Q: The target is ribonuclease P/MRP protein subunit POP5 from Mytilus: MVRFKNRYLVCEVVTESRKPEFTQMDFLHCLKDAVSKYHGDYGTGSIMTSLFVKYFNQETGIIIVRVKRGCHLMIQSTLTFMTKVKDCEVMLHTIHIGGTLKSCQKFLIRYHQKQLAISLKQCKTKEEKTVVGKAVKRSDAIVKASNLKKLELNILSDVTWHEYEIQRY

The starting nanobody is: QVQLQESGGGLVQPGGSLRLSCAASGDISSIYNMGWYRQSPGKQRELVATIDSSGYKWHVYSVKGRFTISRENAKNAWYLQMNSLKPEDTGVYYCHAAHYDYDESWGQGTQVTVSS

A: All structures and binding outcomes here are model predictions, not laboratory measurements.

Q: Numbering each chain sequentially, what do the binder's CDR2 substitutions T50L and Y56F do?

A: They are predicted to impair binding greatly. Binder Thr50 only grazes target Met48 and Thr49, while Tyr56 lies against target His29, Lys32 and Asp33, hydrogen-bonding to Asp33. Phenylalanine lacks the hydroxyl for that bond, but the variant cannot be placed reliably, so the cause is uncertain.

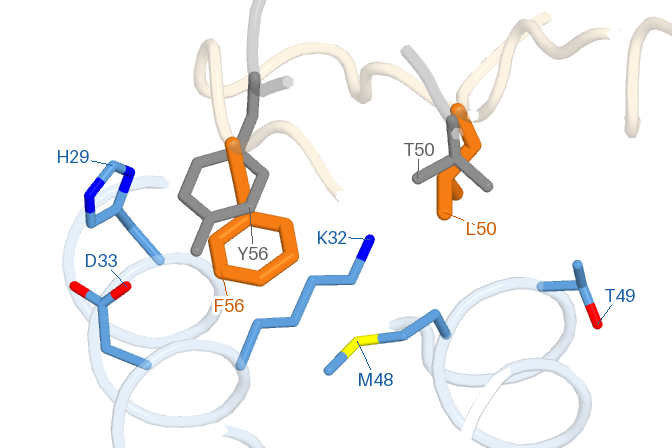
Y56F and T50L by target His29, Lys32, Asp33, Met48 and Thr49, with old side chains gray, new ones orange and the target blue. Throughout, dashed lines are the polar contacts of just the one model drawn; the discussion ignores those that don't recur across predictions.

Q: What about D52E with Y56T?

A: Predicted binding is severely impaired, again without a trustworthy pose. Glutamate lengthens the side chain that salt-bridges target Lys32, and threonine removes the Tyr56 ring; either could matter.

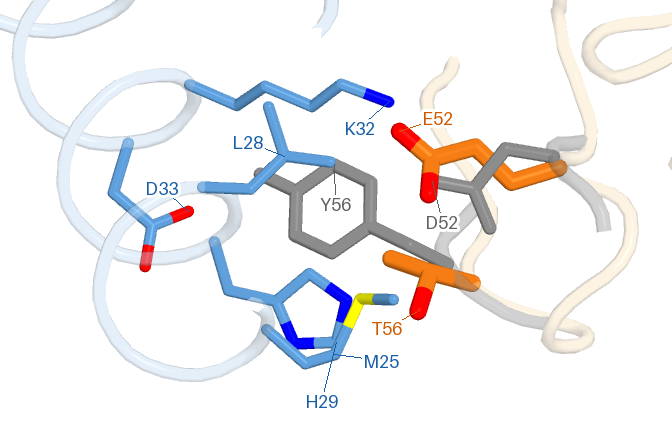
Y56T and D52E, overlaid on the earlier pose, near target His29, Lys32 and Asp33.

Q: And Y56N with Y102A in CDR3?

A: This step is predicted to impair binding heavily and yields no dependable pose. Besides Tyr56, it removes binder Tyr102, which touches target Asn6, Tyr8 and Arg66 and hydrogen-bonds to Tyr8.

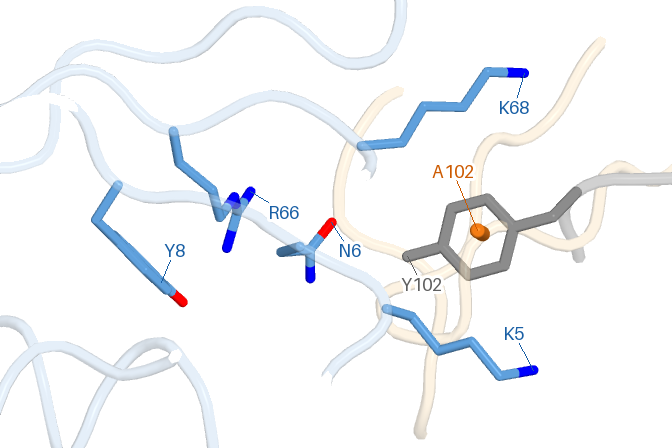
Y102A near target Asn6, Tyr8 and Arg66.

Q: How does Y56N fare with W58Y?

A: The model predicts greatly impaired binding, with placement unresolved. Binder Trp58 rests against target Met48, and tyrosine offers less nonpolar surface. Every step so far replaces Tyr56, which suggests that it matters without isolating it.

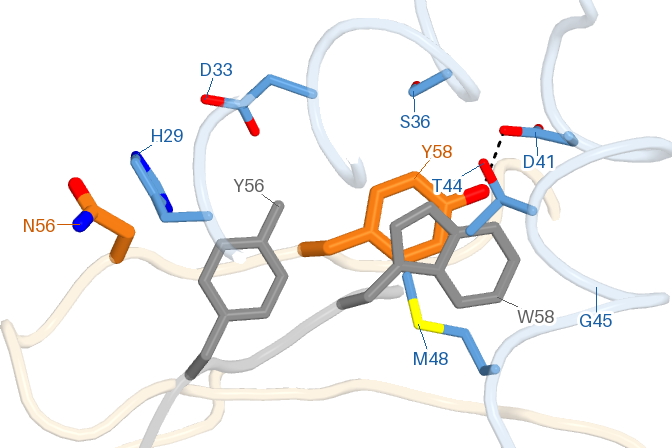
W58Y and Y56N near target His29, Asp33, Asp41 and Met48.

Q: What happens with Y102V and D103Y?

A: They are predicted to improve binding, and this design becomes the reference. Val102 gives up the bond to target Tyr8 but contacts target Phe4 and Arg66, pairing backbones with Phe4. Where Asp103 had no steady partner, Tyr103 lies against target Met1 and Arg3 and hydrogen-bonds to Arg3. Binder Glu104 also pairs backbones with target Val2. Valine favors extended chains, which may help CDR3 align with the target's N-terminus.

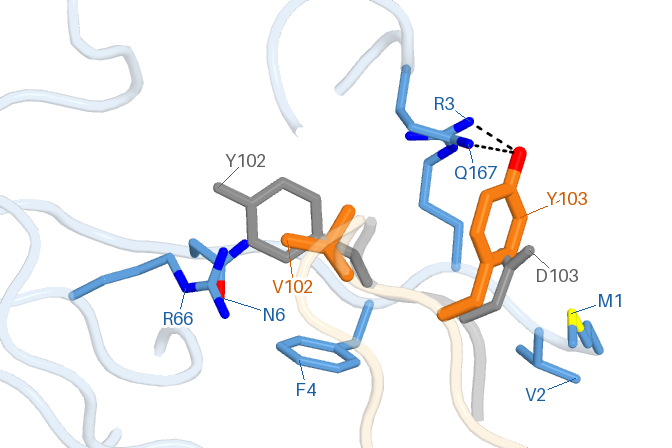
Y102V and D103Y by target Met1 to Phe4 and Arg66, with the old binder overlaid on the new pose.

Q: What about N33L in CDR1 with V102Y?

A: The pair is predicted to impair binding. Like the binder's asparagine, Leu33 touches target Thr49, and it adds Met48. Tyr102 hydrogen-bonds to target Arg66 but loses the Phe4 pairing. The pose shifts, and binder Asp52 loses its salt bridge to target Lys32.

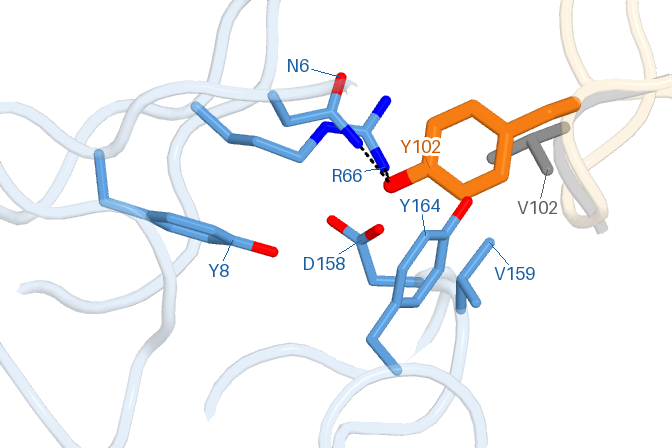
V102Y near target Asn6, Tyr8 and Arg66, with the old binder overlaid on the new pose.

Q: And Y100K with S105I, both in CDR3?

A: Predicted binding improves, so both join the reference. Lys100 keeps the tyrosine's contact with target Phe52 and backbone bond to Arg66, while Ile105, like serine, only brushes target Met1. Binder Glu104 gains a salt bridge to target Lys68, but binder Tyr32 loses bonds to target Thr49 and Arg66. These contacts do not clearly explain the gain.

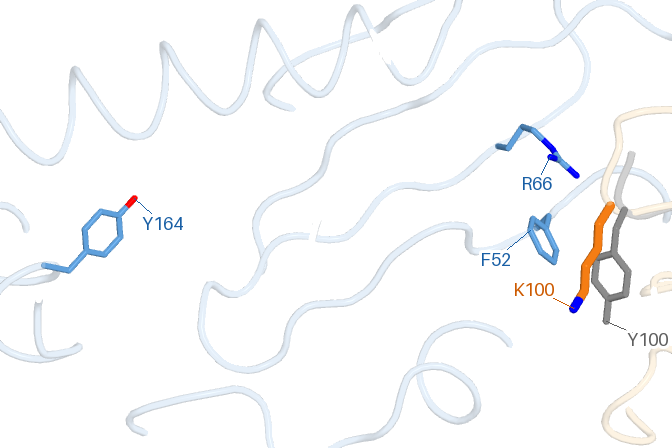
Y100K near target Phe52, Arg66 and Tyr164.

Q: What do N33L and V102Y do to this reference?

A: Here they are predicted to impair binding sharply. Leu33 again reaches target Met48, and Tyr102 hydrogen-bonds to target Lys54, but the Phe4 pairing disappears, as does the bond from binder Tyr37 to target Thr49. The new contacts apparently cannot compensate.

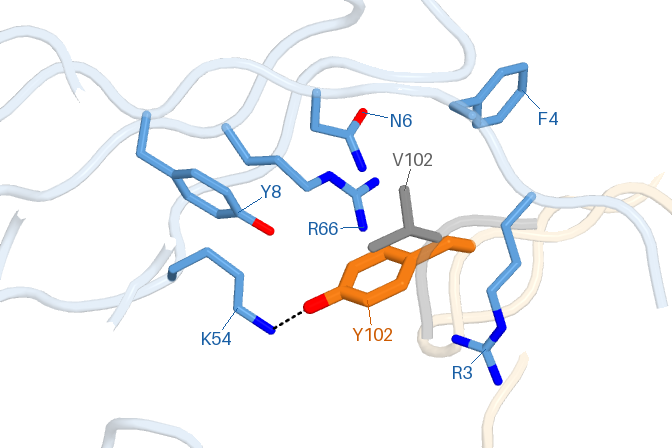
V102Y near target Phe4, Asn6, Lys54 and Arg66.

Q: How about Y32S in CDR1 with W58Y?

A: A large impairment of binding is predicted. Binder Ser32 still touches target Phe52 but loses the tyrosine's contact and backbone bond with target Ser50. Tyr58 hydrogen-bonds to target Ser36 and Asp41 yet leaves Met48. Both side chains shrink, plausibly costing buried surface.

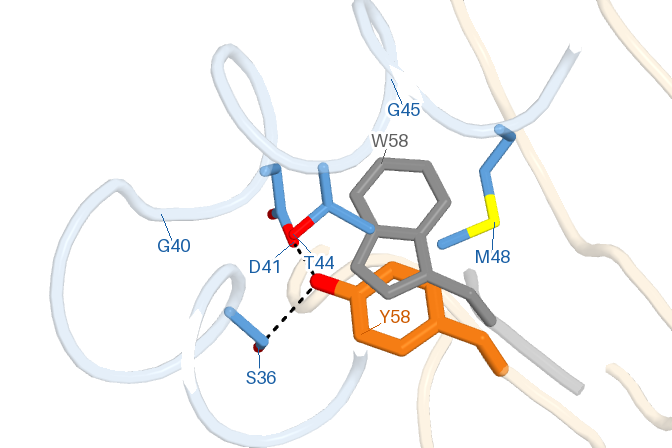
W58Y near target Ser36, Asp41, Thr44 and Met48.

Q: What follows from V102I and Y103W?

A: They are predicted to impair binding. Ile102 merely skims target Val2, losing the Phe4 pairing, and Trp103 contacts target Met1 and Val2 instead of Met1 and Arg3. Binder Asp101 loses its backbone bond to Arg3. The larger residues may fit this stretch poorly.

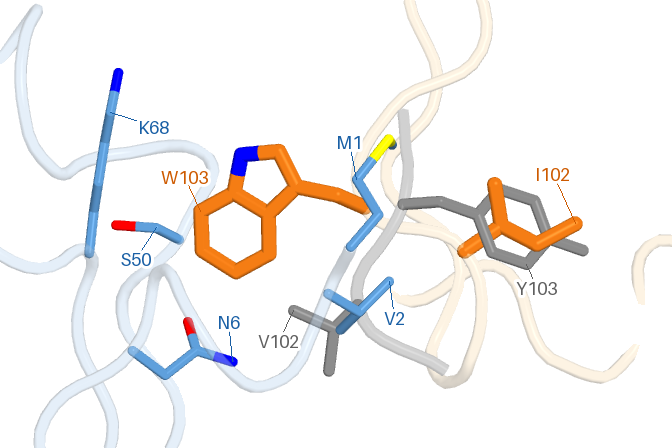
V102I and Y103W near target Met1, Val2 and Asn6, with the old binder overlaid on the new pose.

Q: And Y56W with Y103L?

A: Predicted binding is impaired. Trp56 keeps a hydrogen bond to target Asp33 and reaches Met48, but loses the bond to Asp33's backbone. Leu103 retains target Arg3 and loses Met1. Either loss could contribute.

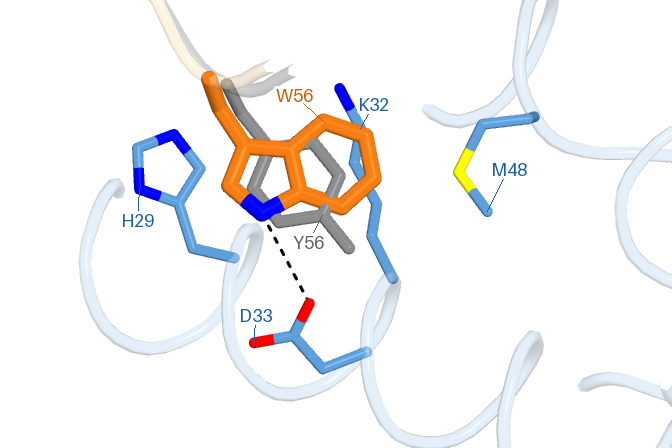
Y56W near target His29, Lys32, Asp33 and Met48.

Q: What do V102Y and Y103D do?

A: Restoring these starting residues is predicted to impair binding greatly. Asp103 salt-bridges target Lys5, but Tyr102 makes only glancing contact, and CDR3 loses its bonds to target Val2, Arg3 and Phe4. This supports the inference that lying along the N-terminus matters more than the added charge pair.

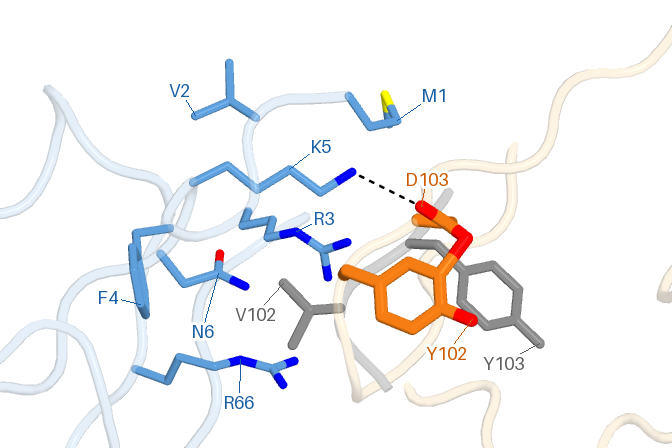
V102Y and Y103D near target Met1 to Asn6 and Arg66.

Q: What about Y56F with I105V?

A: The model predicts impaired binding. Phe56 keeps the ring contacts with target His29, Lys32 and Asp33 but cannot hydrogen-bond to Asp33. Val105 loses only a faint touch on target Met1, so the missing hydroxyl is the likelier cause.

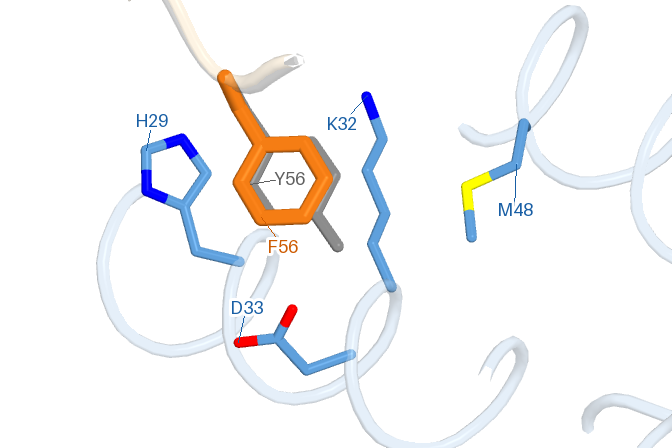
Y56F near target His29, Lys32, Asp33 and Met48.

Q: And K100Y with Y103Q?

A: Together they are predicted to impair binding severely. Tyr100 makes the same contacts as lysine, whereas Gln103 keeps target Met1 but loses Arg3, against which an aromatic ring can lie flat. Binder Tyr32 also loses its bond to target Ser50. Neither substitution is isolated.

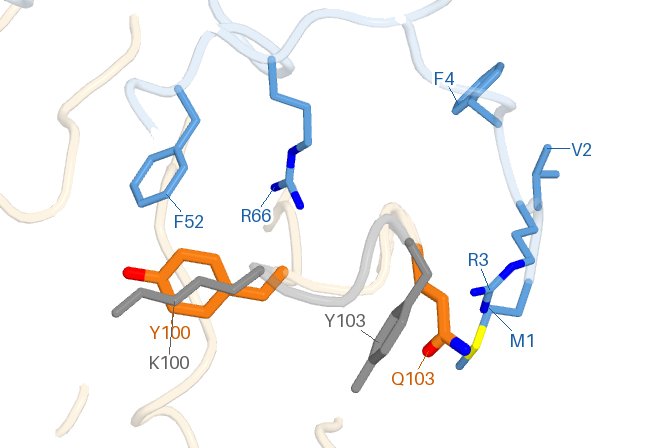
K100Y and Y103Q near target Met1, Arg3, Phe52 and Arg66.

Q: How do Y32R and Y56F fare?

A: Predicted binding is greatly impaired. Binder Arg32 keeps target Phe52 but loses Ser50, Phe56 again lacks the bonds to target Asp33, and CDR3 loosens from target Arg3, Phe52 and Arg66. Y56F costs less alongside I105V, suggesting that the arginine adds harm.

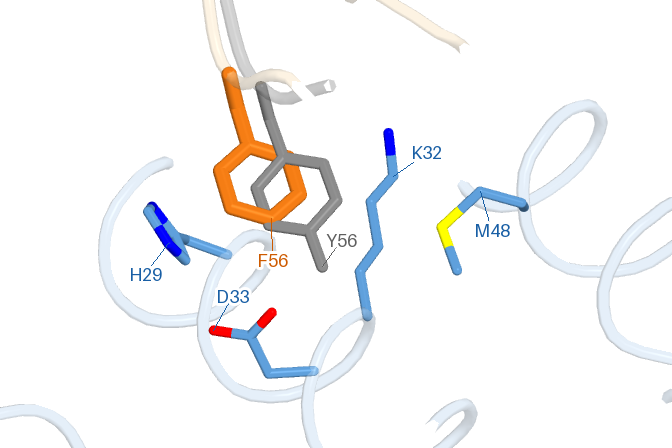
Y56F beside target His29, Lys32, Asp33 and Met48.

Q: What happens with Y32D and I105P?

A: They are predicted to impair binding heavily. Binder Asp32 salt-bridges target Lys54 and Arg66 but loses Ser50, and Pro105 has no steady partner. The pose shifts, drawing binder Leu47 and His96 off target Thr49. Proline may also distort CDR3.

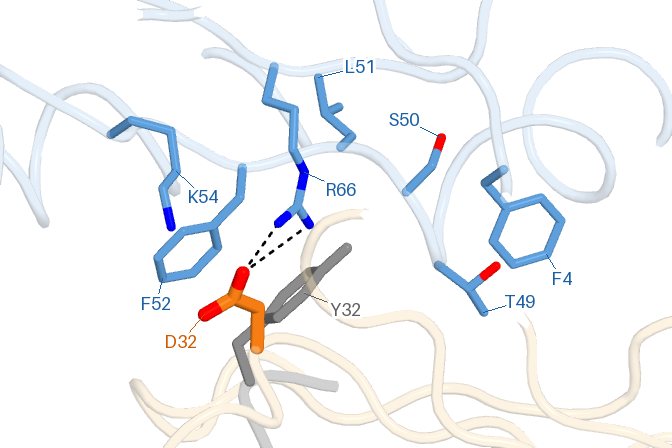
Y32D near target Ser50, Phe52, Lys54 and Arg66.

Q: And Y56H with E104D?

A: The prediction is a steep impairment of binding, with a shifted pose. His56 keeps only target His29. Asp104 touches target Thr49, giving up glutamate's Val2 pairing, Phe4 contact and Lys68 salt bridge. Both replacements may be too short for the original partners.

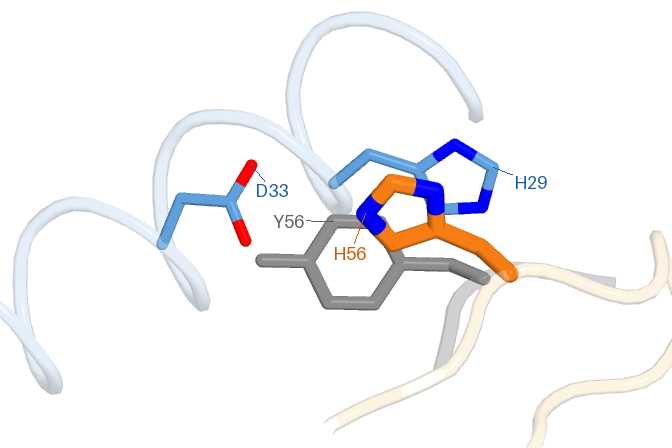
Y56H near target His29 and Asp33, with the old binder overlaid on the new pose.

Q: What about Y32F with E104P?

A: This pair is predicted to impair binding greatly, and the pose moves. Binder Phe32 retains target Phe52 but loses Ser50. Pro104, lacking both charge and a backbone NH, keeps none of glutamate's contacts.

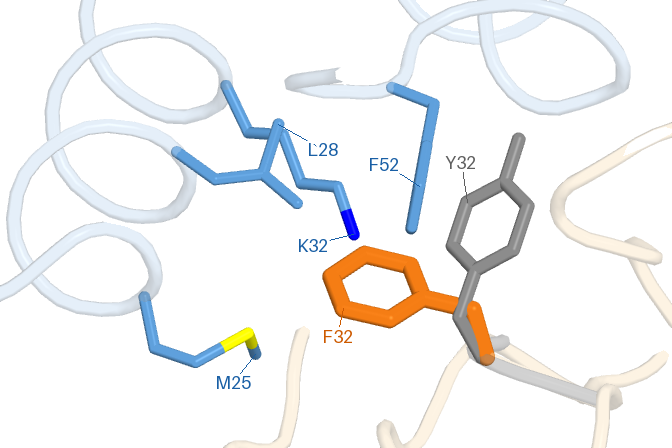
Y32F near target Lys32 and Phe52, with the old binder overlaid on the new pose.

Q: Which design is best overall?

A: The reference carrying Y100K, Y102V, D103Y and S105I is predicted to bind far better than the start, with moderate confidence in its interface: QVQLQESGGGLVQPGGSLRLSCAASGDISSIYNMGWYRQSPGKQRELVATIDSSGYKWHVYSVKGRFTISRENAKNAWYLQMNSLKPEDTGVYYCHAAHKDVYEIWGQGTQVTVSS

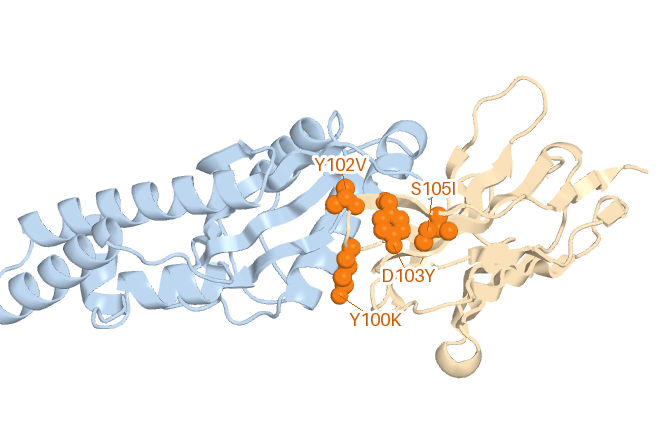
The final complex, target pale blue and binder pale orange, with side chains that differ from the start as orange spheres.

Q: What does this target want from a binder?

A: The predictions favor a CDR3 lying along target Met1 to Phe4, with compact Val102 pairing backbones, aromatic Tyr103 against Met1 and Arg3, and long, acidic Glu104 reaching Lys68. Lys100 and Ile105 help as a pair, for unclear reasons.

On the target's helices, they favor binder Tyr56 offering both ring and hydroxyl around Asp33, acidic Asp52 facing Lys32, and bulky Trp58 against Met48. Binder Tyr32 holds target Ser50 and Phe52, while framework Tyr37 and Leu47 cover target Thr49.

They disfavor larger residues at binder position 102, replacing the tyrosines at 32, 56 and 103, proline at 104 or 105, and new polar contacts gained at the expense of backbone pairing. Because substitutions come in pairs, each single-position preference remains an inference.